A binder for this site has to cover nonpolar side chains that lie among acidic ones and exposed backbone groups, and burying a polar group is costly unless it finds a partner. The site belongs to a carrier domain-containing protein from Kibdelosporangium phytohabitans, and the binder is a nanobody. All structures here, and all judgments of whether a substitution helps or harms binding, are computed rather than measured.

Target sequence: MTETLDKRVVTETVAATARMICAEQPDVPEPNSVADLDSFSMVQIILELENIYHVRLLESLEEFDGAEFSELADIIVESAARNQNMG

Starting nanobody: QVQLQESGGGLVQPGGSLRLSCAASGFIALIFAMGWFRQAPGKEREFVAASKILDGSTNYADSVKGRFTISTDNAKNTVYLQMNSLNSGDTAVYYCAASQILRGIPDGQEQYKYWGQGTQVTVSS

Co-folded model of the target and the binder:
Amino acid sequence: MTETLDKRVVTETVAATARMICAEQPDVPEPNSVADLDSFSMVQIILELENIYHVRLLESLEEFDGAEFSELADIIVESAARNQNMG
Amino acid sequence: QVQLQESGGGLVQPGGSLRLSCAASGFIALIFAMGWFRQAPGKEREFVAASKILDGSTNYADSVKGRFTISTDNAKNTVYLQMNSLNSGDTAVYYCAASQILRGIPDGQEQYKYWGQGTQVTVSS
Repeated sequence: MTETLDKRVVTETVAATARMICAEQPDVPEPNSVADLDSFSMVQIILELENIYHVRLLESLEEFDGAEFSELADIIVESAARNQNMG
Repeated sequence: QVQLQESGGGLVQPGGSLRLSCAASGFIALIFAMGWFRQAPGKEREFVAASKILDGSTNYADSVKGRFTISTDNAKNTVYLQMNSLNSGDTAVYYCAASQILRGIPDGQEQYKYWGQGTQVTVSS
């Protein structure tokens, strides 16, 4: 079924998703990190990542305090691993 | 870091109106609610109004309901408080606040992580 996620690949997917979402909006610059986003784009990006990885991420945003796409990728990898351990 | 800058305070006669603004800047990706608190001299800071950024839903303290209206301009990351029918009980320093809470509209000051420096509203004849 699903293998253990590679953090490097997940980070690239997070960055690509963020760029895609921001490119759909006029006058929104290309983001290099979570810190470049507004909360509207952040939620859209998170919902897309939930769809891609079949994990729940929205609740984690209240406790997330990182700034880098790699830190968001950590949450995805941890959430996916938790789902597999719970069956 | 999030910075909140209030503006629009001042002196107004009873029955008058003021509009407060608060612009958010910096790391705003995780700001899901913004609102207003106020503090009169010698009193506790109290909730006035808040709005959820994503869907525009609002919450008001009973003492201001029907007189105050909170609104947002997401393109400018700015929240507004339209204050009508002002009375002497509205005299206070008004603080803008921002929260990372995603569910619901927080009305407790402990639920707000970021605060502006405040703007004075004075209602006197």

Numbering is sequential along each chain and follows no antibody scheme. The nanobody meets the target mainly through its loops CDR1, CDR2 and CDR3. Every substitution is made in the working design, the best nanobody so far.

## Design 1: L30->E/I53->L

L30 in CDR1 rests against target M42 and F64, while I53 in CDR2 grazes target S39. The variant is predicted to bind far less tightly than the starting nanobody and is set aside. No reliable pose emerges, but a carboxylate is plausibly a poor fit for a nonpolar patch with acidic surroundings.

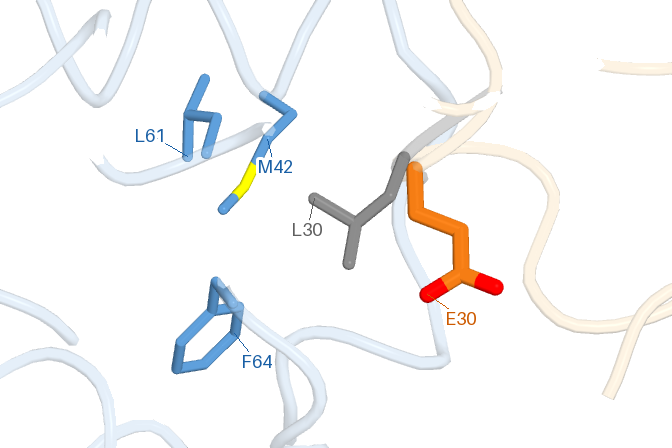
L30->E overlaid on the earlier pose near target M42, L61 and F64, with the old side chain gray, the new one orange and target residues blue. The close-ups each come from a single predicted structure, whose polar contacts are dashed; the discussion ignores those that don't recur across predictions.

## Design 2: F32->R/I53->V

F32 in CDR1 lies against target S39, V43 and L61, and I53 brushes target S39. Here the substitutions sharply lower predicted binding. The complex cannot be modelled with confidence. Trading an aromatic ring for a charge beside nonpolar residues is the likelier cause, although the valine may contribute.

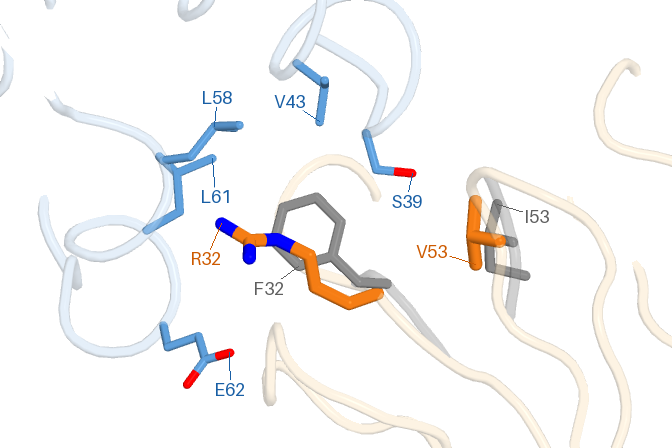
F32->R/I53->V overlaid on the earlier pose near target S39, V43 and L61.

## Design 3: I28->V/L30->R

In CDR1, I28 contacts target D38 and L30 contacts target M42 and F64. With these substitutions the modelled interaction is essentially undisturbed, and the working design stays as it is. V28 only skims the target. R30 keeps contact with target F64, hydrogen-bonds to its backbone and reaches target D65, so arginine's long stem and donor tip may compensate for the leucine.

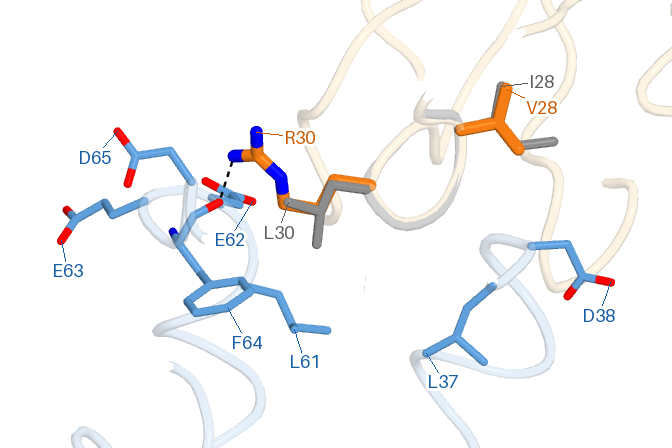
I28->V/L30->R with target L37, D38, F64 and D65.

## Design 4: I28->K/L30->D

The same positions change, I28 beside target D38 and L30 beside target M42 and F64. This variant is expected to bind far more weakly than the working design, and its placement is uncertain. Both designs with an acid at position 30 fare badly while arginine is tolerated, which suggests that the sign of the charge matters, though neither acid is tested alone.

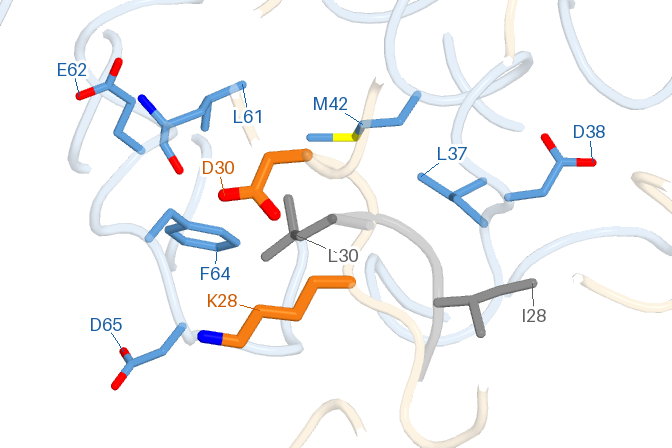
I28->K/L30->D with target D38, M42 and F64.

## Design 5: A29->N/F32->L

A29 in CDR1 sits against target V34 and L37 and shares a backbone hydrogen bond with the latter. F32 covers target S39, V43 and L61. The variant is predicted to bind much less tightly, with no dependable pose. Asparagine may crowd the close backbone approach, or leucine may underfill the ring's space.

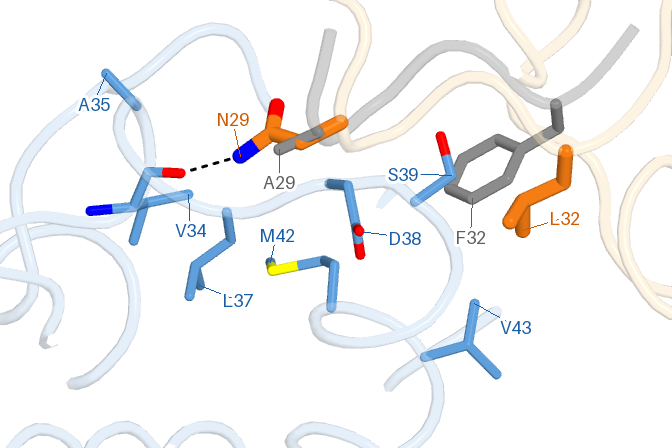
A29->N/F32->L with target V34, L37, S39 and V43.

## Design 6: I28->V/I101->K

I28 contacts target D38, and I101 in CDR3 scarcely reaches target E62. Here the pair raises predicted binding and becomes the working design. K101 forms a salt bridge with target E62, while neighboring Q100 gains contact with that glutamate and a hydrogen bond to the backbone of target L61. V28 touches the target only lightly and also appears in the neutral design 3, so lysine is the likelier contributor, though it is not isolated.

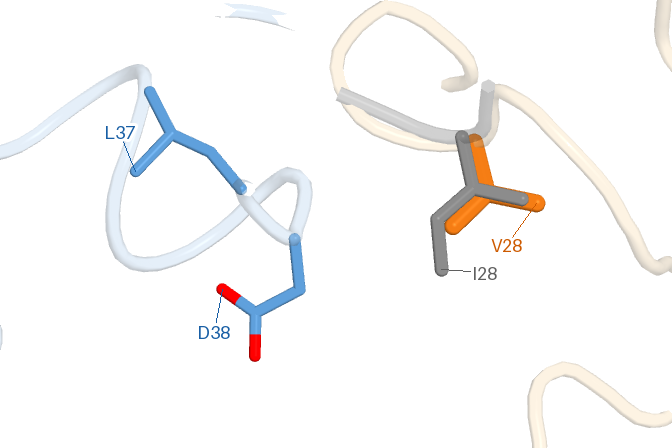
I28->V with target L37 and D38.

## Design 7: L30->F/K101->R

L30 lies on target M42 and F64, and K101 pairs with target E62. These substitutions undermine the modelled interaction and are dropped. F30 adds contacts with target V34 and L61, and R101 keeps the salt bridge, but the backbone of binder R103 loses its hydrogen bond to target E62. The larger side chains may shift CDR3 enough to outweigh the added packing.

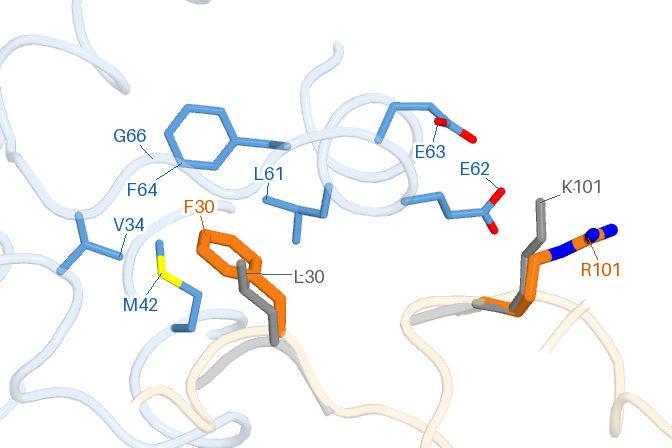
L30->F/K101->R with target V34, M42, L61, E62 and F64.

## Design 8: K52->I/R103->F

K52 in CDR2 has no lasting target contact. R103 in CDR3 makes a salt bridge with target E59 and a backbone hydrogen bond to target E62. The variant is predicted to bind more tightly, and both substitutions are carried forward. F103 keeps the hydrogen bond and lies against target L58 and E59, suggesting that packing can replace the ion pair. I52 makes no stable contact but could act indirectly.

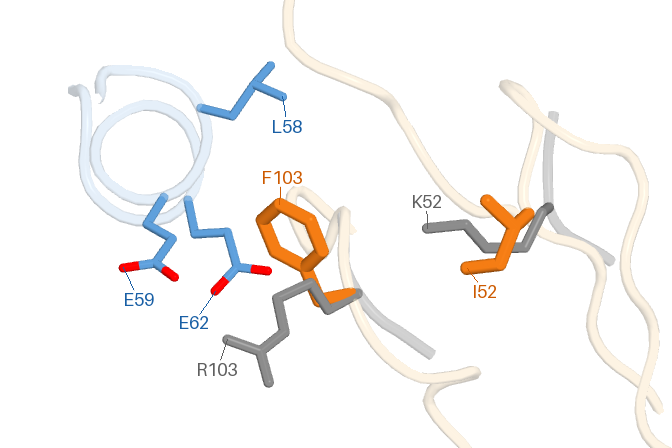
K52->I/R103->F with target L58, E59 and E62.

## Design 9: A29->P/Q100->N

A29 touches target V34 and L37, while Q100 in CDR3 hydrogen-bonds to the target backbone at L61 and F64. The expected binding falls far below that of the working design, and no pose is trustworthy. Asparagine, shorter by a methylene, may fail to reach the target backbone, and proline may distort CDR1.

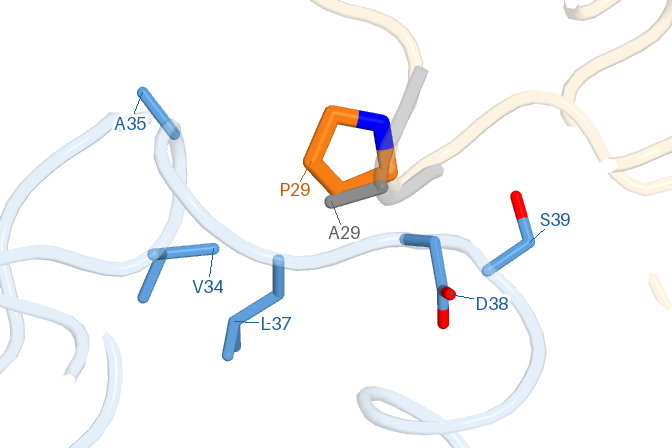
A29->P with target V34, A35 and L37.

## Design 10: F27->L/A29->P/K101->Y

F27 in CDR1 covers target V34, A35 and A67, A29 touches target V34 and L37, and K101 pairs with target E62. Here the substitutions greatly lower predicted binding. Neither L27 nor P29 contacts target V34. Y101 touches target E62 without a salt bridge, and the backbones of binder L102 and F103 lose their hydrogen bonds to it. Both loops appear to be reseated, and new CDR1 hydrogen bonds to target S39 evidently do not compensate.

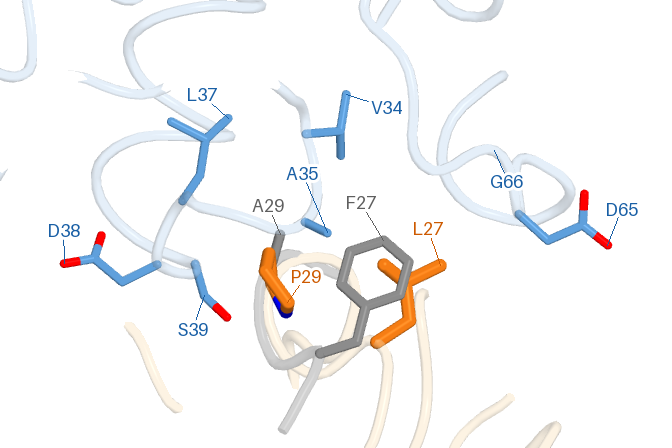
F27->L/A29->P with target V34, A35, L37 and S39.

## Design 11: K101->Y/L102->F

K101 pairs with target E62, and its CDR3 neighbor L102 fits against target L58 and L61. With two aromatic replacements, the modelled interaction is severely undermined. The salt bridge disappears and F102 lies against target V43 and L58. Backbone hydrogen bonds from binder I31 to target S39 and from binder F103 to target E62 are lost, perhaps because the added bulk displaces the loops.

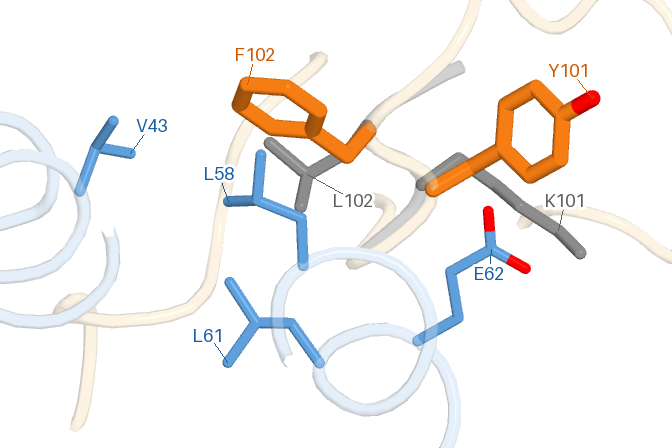
K101->Y/L102->F with target V43, L58, L61 and E62.

## Design 12: K101->Q/L102->K

Again the residues replaced are K101, at target E62, and L102, at target L58 and L61. The variant is predicted to bind far less tightly and cannot be placed reliably. A charge among the target's leucines is probably costly, and glutamine cannot form a salt bridge. Together with design 11, this hints that position 102 needs both leucine's shape and its nonpolar character.

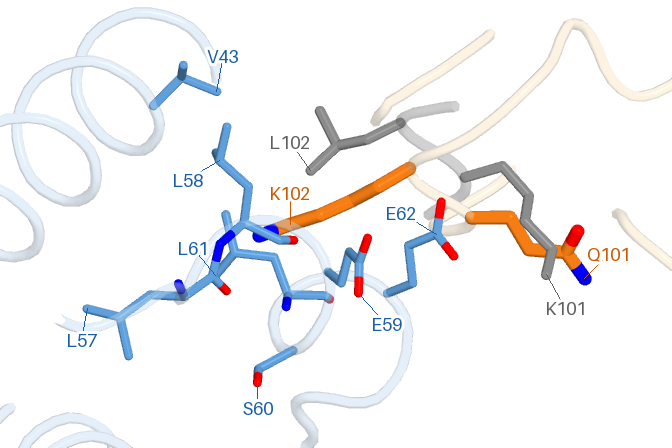
K101->Q/L102->K overlaid on the earlier pose near target L58, L61 and E62.

## Design 13: F103->L/G104->E/I105->V

F103 rests on target L58 and E59, whereas G104 and I105, further along CDR3, have no persistent target contact. This variant is expected to bind more tightly and becomes the working design. L103 keeps the ring's contacts and the backbone hydrogen bond, and also packs against target E62. E104 and V105 remain without stable contacts.

Elsewhere, binder F32 takes over from L30 at target M42, I53 settles against target S39, L54 moves from target V43 to L58, and K101 loses its salt bridge. The gain may come from this overall adjustment and cannot be assigned to one substitution.

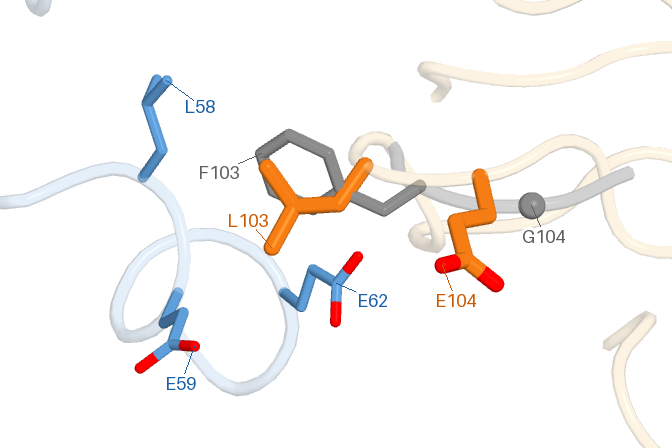
F103->L/G104->E with target L58, E59 and E62.

## Design 14: F32->S/K101->R

F32 now spans target S39, M42, V43 and L61, while K101 only grazes target E62. Here predicted binding drops steeply, leaving no convincing pose. R101 is compatible with a defined complex in design 7, so suspicion falls on serine, which is too small to fill the ring's place.

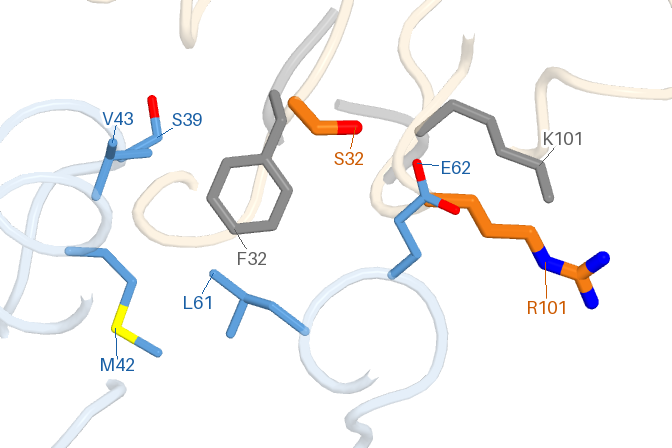
F32->S/K101->R overlaid on the earlier pose near target M42, V43, L61 and E62.

## Design 15: L54->V/Q100->L/K101->H

L54 in CDR2 touches target L58, Q100 hydrogen-bonds to the target backbone at L61, E62 and F64, and K101 brushes target E62. The substitutions badly undermine the computed interaction, and the pose is unresolved. Leucine's side chain cannot make glutamine's hydrogen bonds, a plausible explanation, although the other changes may matter too.

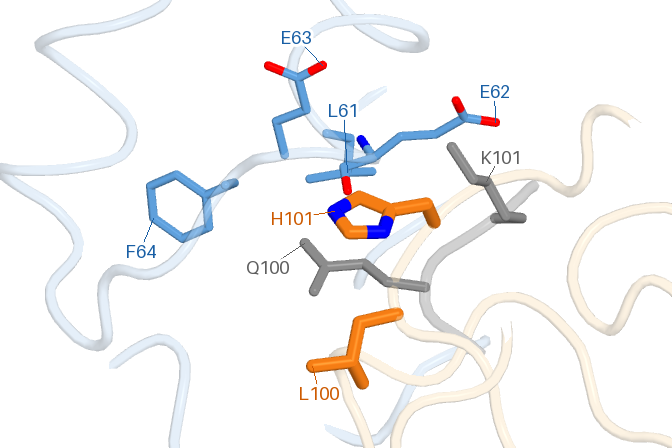
Q100->L/K101->H overlaid on the earlier pose near target L61, E62 and F64.

## Design 16: F27->Y/L54->I

F27 covers target V34, A35 and A67, and L54 touches target L58. The variant is predicted to bind less tightly and is not kept. Y27 hydrogen-bonds to the backbone of target G66, I54 contacts target F40 and V43, and K101 regains its salt bridge. However, binder I53 leaves target S39 and F40, and framework N77 loses its hydrogen bond to target S39. These losses may outweigh the gains.

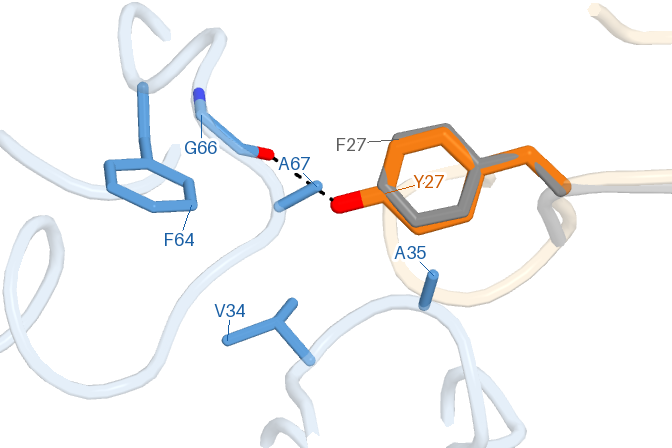
F27->Y with target V34, A35, G66 and A67.

## The resulting interface

The best nanobody overall is design 13, which is predicted to bind far better than the start and differs from it by I28->V/K52->I/I101->K/R103->L/G104->E/I105->V.

Final sequence: QVQLQESGGGLVQPGGSLRLSCAASGFVALIFAMGWFRQAPGKEREFVAASIILDGSTNYADSVKGRFTISTDNAKNTVYLQMNSLNSGDTAVYYCAASQKLLEVPDGQEQYKYWGQGTQVTVSS

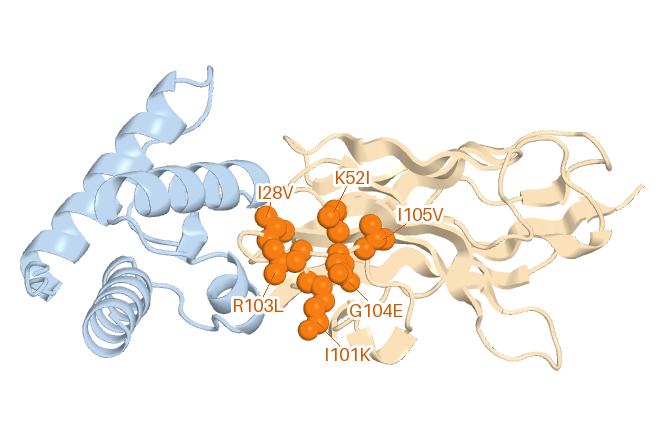
The final complex, with the target pale blue, the binder pale orange and side chains that differ from the start as orange spheres.

Because substitutions come in groups, preferences at single positions are inferences. In CDR1, the predictions favor F27 and a small A29 against target V34, leucine or arginine at position 30 beside target F64, and F32 over target M42, V43 and L61. Binder I31, I53 and framework N74 and N77 hold the region of target S39 and F40, while L54 meets target L58.

In CDR3, they favor Q100 for hydrogen bonding to the target backbone, and leucines at 102 and 103 that cover target L58 while their backbones bond to target E62. Lysine suits position 101, although its salt bridge appears dispensable. The predictions argue against acids at 30, asparagine or proline at 29, loss of the ring at 32, a shorter or nonpolar residue at 100, and added bulk or charge at 102.